Target, bacterio-opsin activator (possibly a single domain of it): MTRVCLLGDPDVELSYELLSRETARDALATYEIEEPFENSVAVDTVSLGAAVSLLNDLDWYLVRFVEEALVLEPSVAADEWLSRDLAREVRDGDVPPEETDQRLKLFGLVDGRPVEPLFVRRRQGETPEYDLRDVEETVTVRVSESEFSG

Starting binder, a 123-residue nanobody (VHH): QVQLVESGGGLAQAGGSLRLSCAASGRTFSLKVMAWFRQPPGKEREFVAAGIFKYGIPYYADSVKGRFTISRDNAKNTVYLQMNSLKPEDTAVYYCAASRSLGLSPPEHYDYWGQGTQVTVSS

The two are predicted to dock like this:
């Protein structure tokens, strides 16, 4: 199973914006919708391909209502998310799964929401952590080369 | 922990109307969605309509869109299915279902089911 998680922009209620619109509602209707982070929408798809296809189907809404679109693919990383761009690159065969782990976007988890991302490069297989004094947990997202560079 | 009882089924002529009711009792405070499914003779159970409680948003199968309306009476914990412009193809056992999660069309996402009510539409 490949999980898709959409973090809604702070000024909208994401589940309302998606479910009130017929095309987004239709795209999501076959899934059980969860809220793993505050103001988020998450679904489990059958494959990385299905996850990327769902994100493509929702592209209009991602641009307008979604701060971050994340993909959890256990065959690539059990505990680290992929950015939408990196997930597409892996699906397309442009980046091997074993070459995805160096460029990270780290979030601190505050009141159930990933906030204030920092870009870091993983050193020798270590998992960098957010400063624990400011947050309770770290959410790690692997990103594409273009996202990391700018 | 939640019991669902359907009523209002019966015989109708093509072009006619019926109104189904589903009364929920027990620990209903955790329900997020109530829905109608149907099982036509010799076929698998299929989705008809769902109501998302938090927003009051209905969702319909394409085959009933424009003809059927789902509504809710919060005070009675009751969901209705108004079926207009009935067709012989609408003949089925209609089931009420309820879920504690936001799953709409797949039957495996629903936690509670009623016993069903027969709807028969003759031409």
């Amino acid at each position: 199973m490949t999980r898709v998680c959409l973090l809604g922009d702070p000024d909208v209620e994401l589940s309302y914006e998606l479910l009130s619109r017929e095309t987004a509602r239709d795209a999501l209707a076959t899934y059980e919708i969860e809220e793993p982070f505050e103001n988020s929408v998450a679904v489990d798809t059958v494959s990385l391909g299905a996850a990327v296809s769902l994100l493509n189907d929702l592209d209009w809404y991602l641009v307008r209502f979604v701060e971050e679109a994340l993909v959890l693919e256990p065959s690539v990383a059990a505990d680290e998310w992929l950015s939408r761009d990196l997930a597409r690159e892996v699906r397309d065969g442009d980046v091997p799964p074993e070459e995805t782990d160096q460029r990270l976007k780290l979030f601190g988890l505050v009141d159930g929401r990933p906030v204030e991302p920092l870009f870091v490069r993983r050193r020798q297989g270590e998992t960098p952590e957010y400063d624990l004094r400011d947050v309770e947990e770290t959410v790690t997202v692997r990103v594409s080369e273009s996202e990391f560079s700018g | 922990q939640v019991q669902l009882v359907e009523s209002g089924g019966g015989l109708a002529q093509a072009g006619g109307s019926l109104r189904l009711s589903c009364a929920a009792s027990g620990r209903t405070f955790s329900l997020k969605v109530m829905a109608w499914f149907r099982q036509p003779p010799g076929k698998e159970r299929e989705f008809v309509a769902a109501g998302i409680f938090k927003y009051g948003i209905p969702y319909y199968a394409d085959s009933v869109k424009g003809r059927f309306t789902i509504s809710r009476d919060n005070a009675k914990n009751t969901v209705y299915l108004q079926m207009n412009s009935l067709k012989p193809e609408d003949t089925a056992v209609y089931y009420c279902a309820a879920s504690r999660s936001l799953g709409l069309s797949p039957p495996e996402h629903y936690d509670y089911w009623g016993q069903g009510t027969q709807v028969t539409v003759s031409s």

The site lay between target residues Glu13 and Ile33, on helical segments and adjoining loops. Numbering is sequential along each chain and follows no antibody scheme. All structures and outcomes were computed rather than measured, with shifts in binding inferred from how each variant's modelled interface was rated.

At the start, the binder's CDR2 covered the target's Glu13, Ser15, Tyr16, Leu19, Ser20, Arg25 and Ala29, while CDR3 ran along Ala29 to Ile33 and also reached Arg25. The binder's framework residue Lys65 formed a salt bridge with the target's Glu22. Every change below was made in the binder and compared with the current lead, the best design up to that point.

With p.Ile57Val + p.Leu104His, predicted binding was much weaker, and no reliable complex emerged. Ile57 in CDR2 had rested against the target's Tyr16, Leu19, Ser20 and Arg25, and Leu104 in CDR3 against Arg25 and Ala29. Valine is a carbon shorter and histidine is polar, so either could have loosened this packing. The starting design remained the lead.

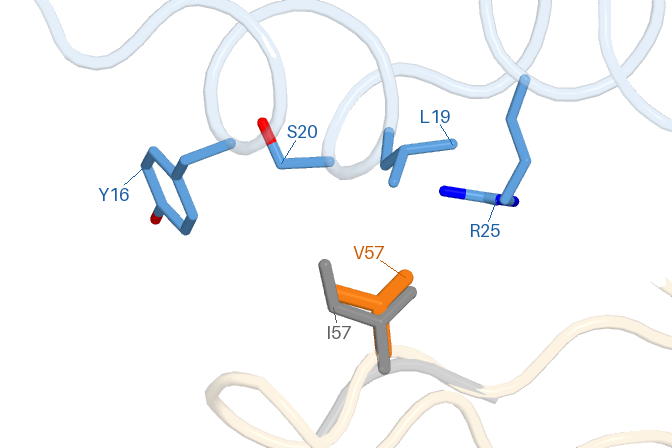
The p.Ile57Val change laid onto the earlier pose near Tyr16, Leu19, Ser20 and Arg25, with the old side chain gray, the new one orange and target residues blue. Each close-up shows one of several predicted models, with close polar atoms joined by dashes; the description keeps to bonds found in a majority of the models.

The change p.Gly103Leu sharply reduced predicted binding and was dropped. This CDR3 glycine had only grazed the target's Tyr31 and Glu32, and the leucine variant could not be placed with confidence. There may have been too little room for so large a side chain.

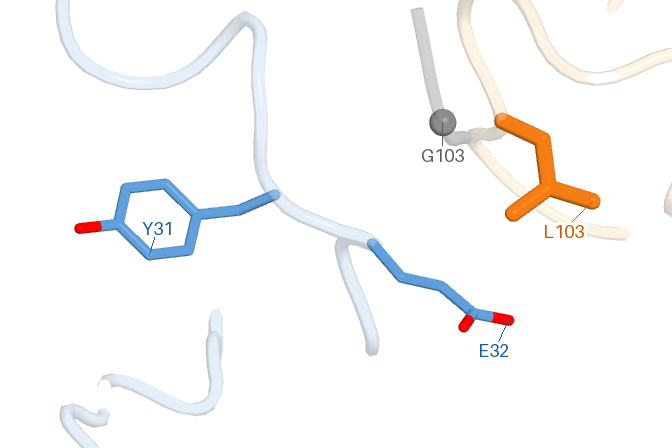
The p.Gly103Leu change beside target Tyr31 and Glu32.

For p.Ser105Thr + p.Pro106Ile in CDR3, predicted binding was improved, and the pair entered the lead. Thr105 kept both of serine's hydrogen bonds to the backbone of the target's Ala29 and added packing on that residue, plausibly through its extra methyl group. Ile106 lay against the target's Thr30, as proline had. Elsewhere, the binder's Tyr59 gained a hydrogen bond to the target's Asp26. Neither change could be credited alone.

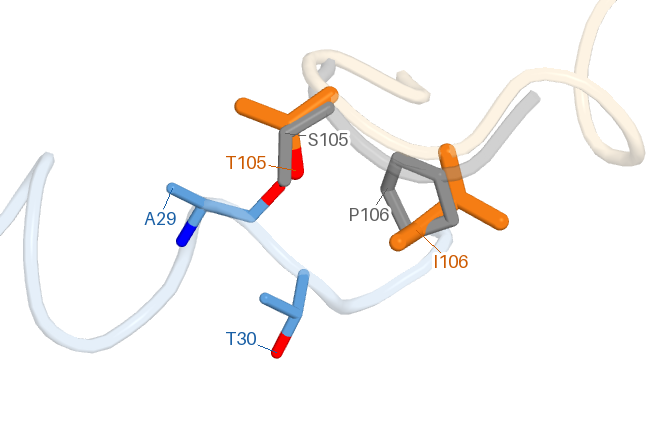
The p.Ser105Thr + p.Pro106Ile changes at target Ala29 and Thr30.

Predicted binding was weaker with p.Tyr59Phe in CDR2, so tyrosine stayed. Without the hydroxyl, the ring still met the target's Arg25 and Ala29 but lost all contact with Asp26, and the binder's Ile57 came away from Arg25. A large, wholly nonpolar ring may have been a poor match for this charged patch.

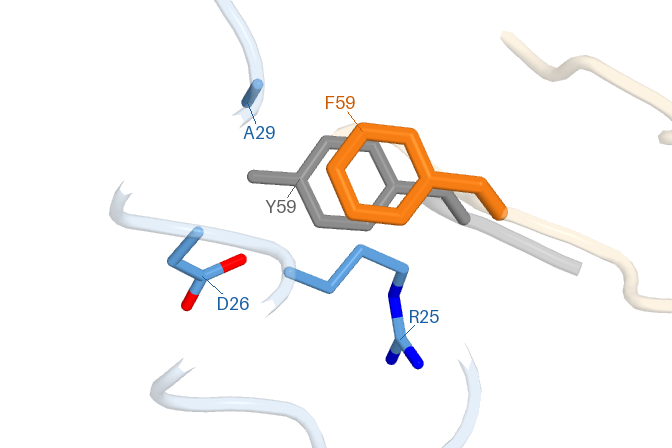
The p.Tyr59Phe change near target Arg25, Asp26 and Ala29.

The design with p.Tyr59Lys had far weaker predicted binding and was set aside. Tyrosine's contacts with the target's Arg25, Asp26 and Ala29 gave way to an uncertain placement of the whole binder. Lysine could in principle have paired with Asp26, but its positive charge next to Arg25 may have mattered more.

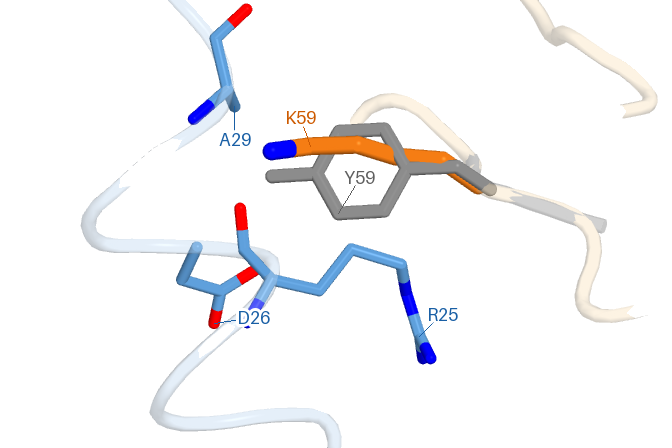
The p.Tyr59Lys change laid onto the earlier pose by target Arg25, Asp26 and Ala29.

With p.Gly103Thr, predicted binding was stronger, making this the current lead. Like glycine, threonine only brushed the target's Tyr31 and Glu32, but the neighbouring binder residue Leu102 now packed against the target's Leu19. The benefit may therefore have been indirect: a short, branched side chain could have steadied the loop while fitting where leucine had not.

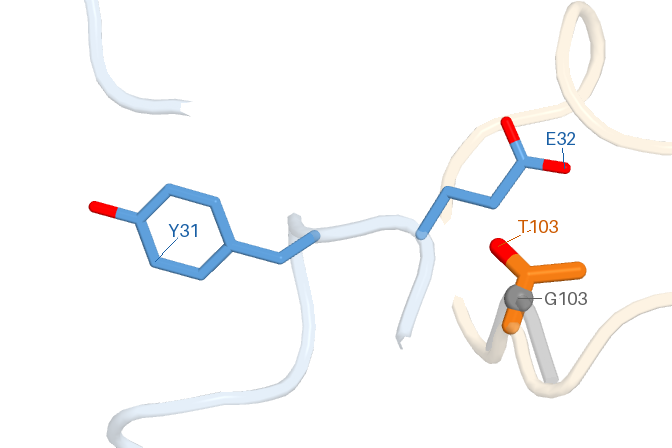
The p.Gly103Thr change beside target Tyr31 and Glu32.

Combining p.Ile52Lys + p.Tyr59Phe greatly reduced predicted binding, and neither was kept. No dependable model of the complex was obtained. Ile52 in CDR2 had packed on the target's Leu19, a nonpolar partner ill suited to a charged lysine, and phenylalanine again removed the hydroxyl that bonded to the target's Asp26. Its milder effect in an earlier lead suggested that lysine added to the loss, though p.Ile52Lys was not tested alone.

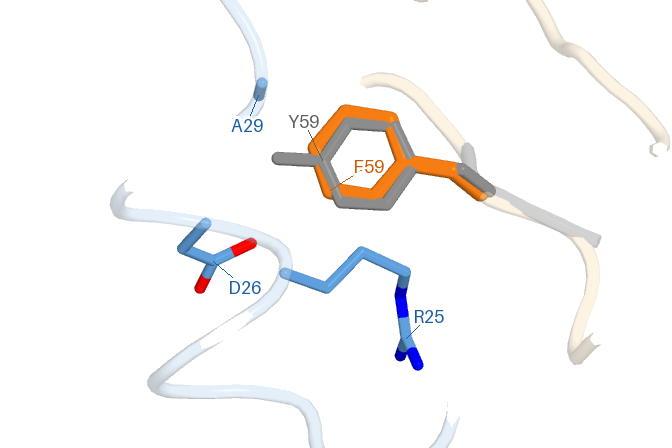
The p.Tyr59Phe change laid onto the earlier pose by target Arg25, Asp26 and Ala29.

Under p.Leu104Ile + p.His109Tyr in CDR3, predicted binding was much reduced, and the lead stood. Ile104 touched the target's Ala29 just as leucine did in the current lead, and Tyr109 lay against the target's Tyr31 and Glu32 just as histidine did. The contacts did not explain the loss.

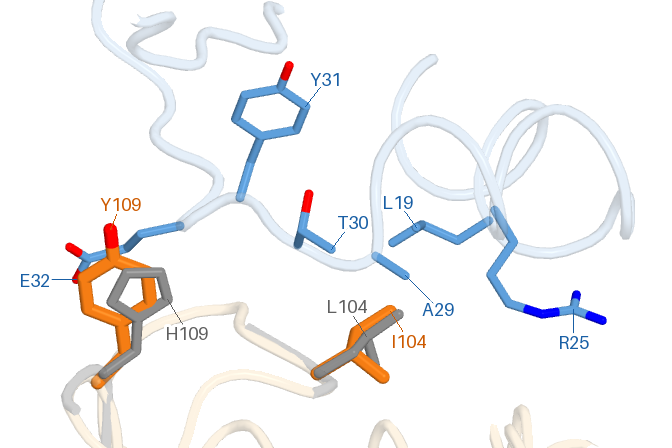
The p.Leu104Ile + p.His109Tyr changes among target Leu19, Arg25, Ala29, Thr30, Tyr31 and Glu32.

The pair p.Thr103Gln + p.Leu104Met left predicted binding far weaker and was discarded. Gln103 remained at the fringe of the target's Tyr31 and Glu32, while Met104 reached Arg25 as well as Ala29. However, the binder's Leu102 lost the target's Leu19, and its His109 lost the target's Tyr31. One or both of the longer side chains may have shifted CDR3, gaining a local contact at the expense of packing along the loop.

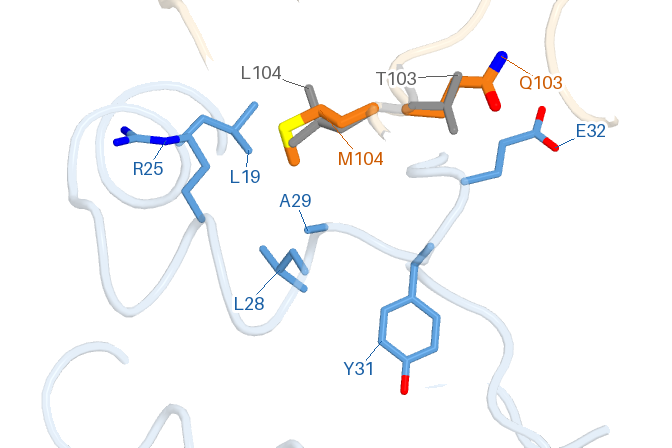
The p.Thr103Gln + p.Leu104Met changes among target Leu19, Arg25, Leu28, Ala29, Tyr31 and Glu32.

Predicted binding was essentially unchanged by p.Tyr59Val, which was not carried forward. Valine kept contact with the target's Arg25 but gave up Asp26 and Ala29, while the binder's Leu104 regained its packing on Arg25. The hydrogen bond to Asp26 thus appeared dispensable, perhaps because a smaller residue let Leu104 compensate in a way that phenylalanine had not.

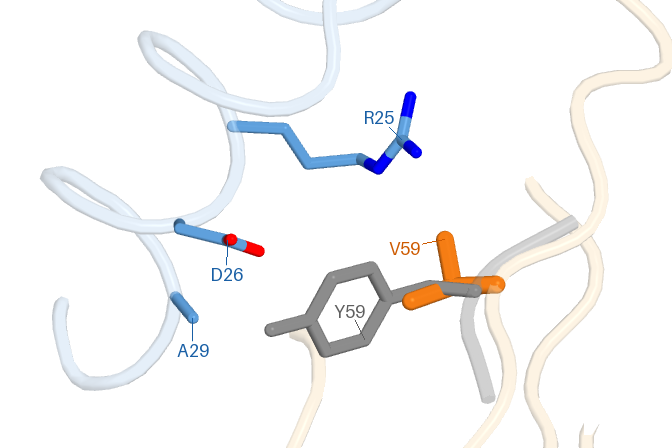
The p.Tyr59Val change near target Arg25, Asp26 and Ala29.

With p.Tyr59His, predicted binding was greatly improved, and this design took over the lead. Histidine also gave up the target's Asp26 and Ala29, but it both packed on Arg25 and formed a hydrogen bond with it. The binder's Leu104 again returned to Arg25. Since valine had shown the same packing with no net gain, the hydrogen bond was the likeliest advantage. Histidine is smaller than tyrosine and usually neutral, so it can accept a hydrogen bond from arginine without the repulsion expected of lysine.

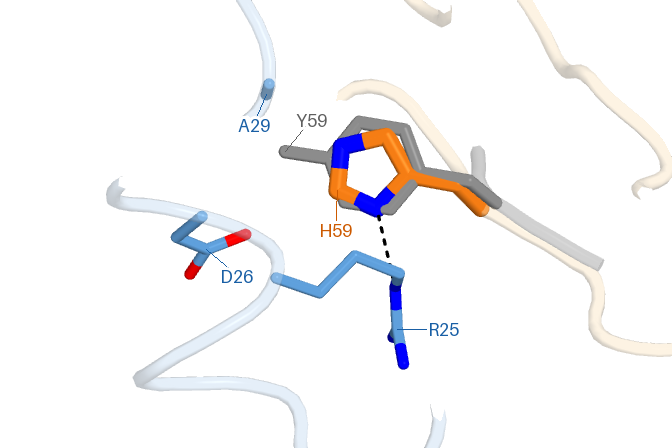
The p.Tyr59His change near target Arg25, Asp26 and Ala29.

Restoring two starting residues through p.Thr103Gly + p.Ile106Pro reduced predicted binding, so threonine and isoleucine were retained. In the current lead, Thr103 had come to pack on the target's Glu32, whereas glycine made only glancing contact with Tyr31 and Glu32. Proline still met the target's Thr30, and the binder's His59 picked up the target's Ala29. The decline agreed with the earlier benefit of Thr103, but left the contribution of Ile106 unresolved.

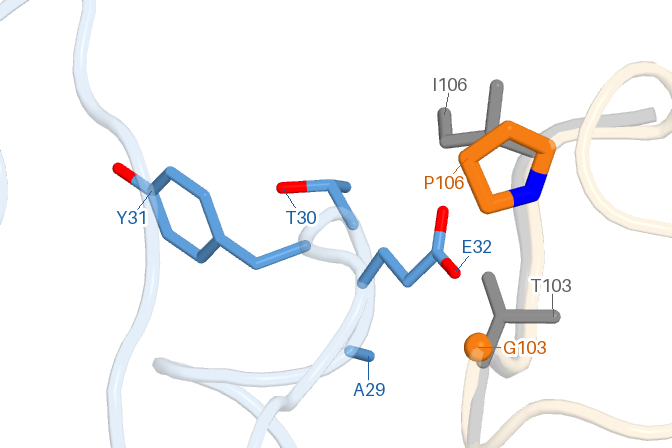
The p.Thr103Gly + p.Ile106Pro changes along target Ala29, Thr30, Tyr31 and Glu32.

For p.Pro58Leu + p.Leu104His, predicted binding was much weaker, and the lead did not move. The binding orientation became uncertain. Pro58 had scarcely touched the target's Arg25, although its rigid ring may have shaped CDR2. Histidine at 104 again put a polar ring where leucine had packed on the target's Arg25 and Ala29, making it a suspect in two losses, neither of which isolated it.

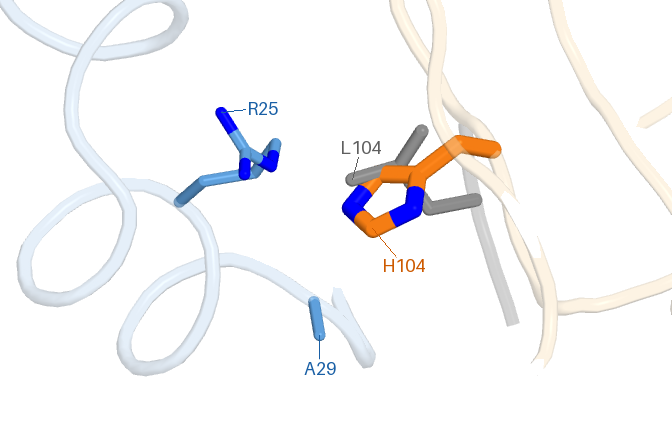
The p.Leu104His change beside target Arg25 and Ala29.

The change p.Leu102Ile in CDR3 left predicted binding about the same, and leucine was kept. Isoleucine preserved the packing on the target's Leu19 and Ile33 and the main-chain hydrogen bond with Ile33. This nonpolar spot seemed to accept either branching pattern.

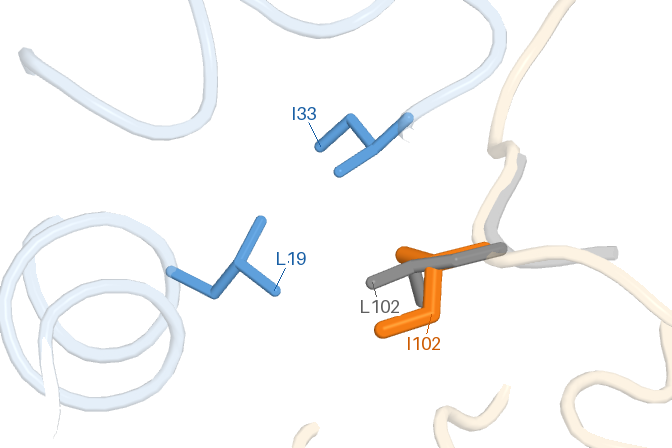
The p.Leu102Ile change by target Leu19 and Ile33.

Predicted binding was greatly reduced with p.Lys54Thr + p.Leu104Arg, and both were rejected. The model found no convincing arrangement of the two proteins. Threonine could not replace the salt bridge from Lys54 in CDR2 to the target's Glu13. Arginine brought a positive charge to where Leu104 had rested on the target's Arg25 and Ala29. Either could have caused the loss.

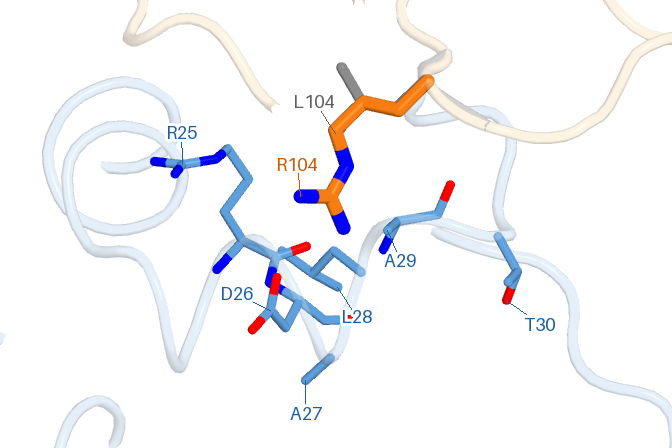
The p.Leu104Arg change laid onto the earlier pose along target Arg25 to Thr30.

The design with p.Leu102Arg showed far weaker predicted binding and was not adopted. Leucine had packed on the target's Leu19 and Ile33 and bonded to the Ile33 backbone, whereas the arginine variant had no trustworthy docked position. Given that isoleucine was tolerated, the likely problem was a long, charged side chain among nonpolar partners.

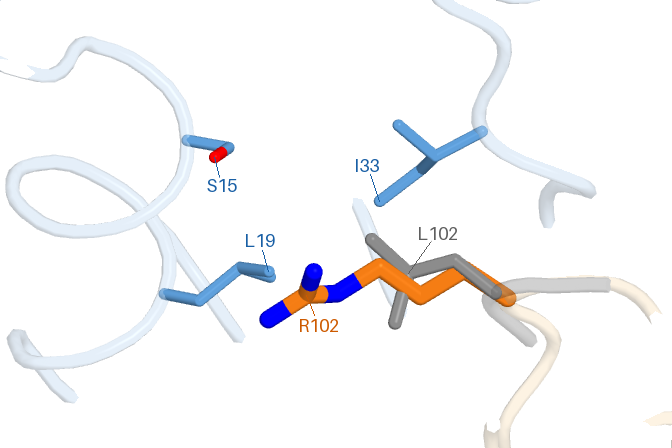
The p.Leu102Arg change laid onto the earlier pose by target Ser15, Leu19 and Ile33.

The best design overall carried p.Tyr59His + p.Gly103Thr + p.Ser105Thr + p.Pro106Ile. Its interface was modelled with confidence, and its predicted binding was much stronger than at the start.

Final sequence: QVQLVESGGGLAQAGGSLRLSCAASGRTFSLKVMAWFRQPPGKEREFVAAGIFKYGIPHYADSVKGRFTISRDNAKNTVYLQMNSLKPEDTAVYYCAASRSLTLTIPEHYDYWGQGTQVTVSS

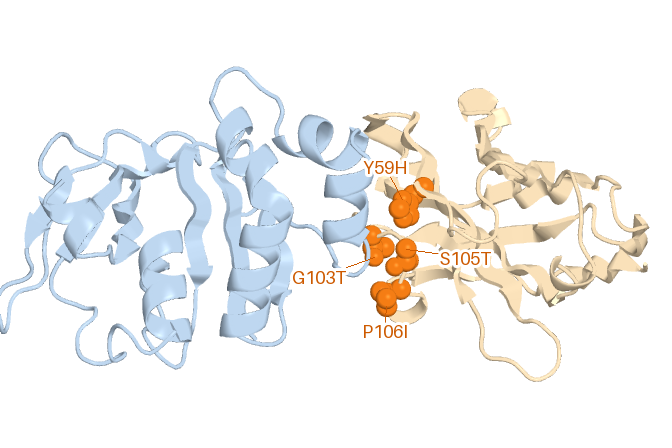
The whole final complex, with the target pale blue, the binder pale orange and side chains that differ from the start shown as orange spheres.

Against this target, the predictions favored a compact, neutral hydrogen-bonding side chain at binder position 59, with histidine facing the target's Arg25. In CDR3, they favored leucine or isoleucine at 102 against the target's Leu19 and Ile33, a short threonine at 103 beside Glu32, and the Thr105 and Ile106 pair along Ala29 and Thr30. Leucine was preferred at 104, on the target's Arg25 and Ala29: every design replacing it had much weaker predicted binding, although each also carried a second change.

The rest of the modelled interface was never varied singly. The binder's Ile52 and Ile57 supplied nonpolar packing around the target's Leu19, and its Lys54 and Lys65 paired with the target's Glu13 and Glu22. Binder Tyr55 hydrogen-bonded to target Glu13 and Ser15, while binder Ser101 and His109 engaged target Glu32. The predictions argued most directly against lysine or phenylalanine at binder position 59, arginine at 102 and leucine at 103, and more tentatively against positive charge at 52 or 104.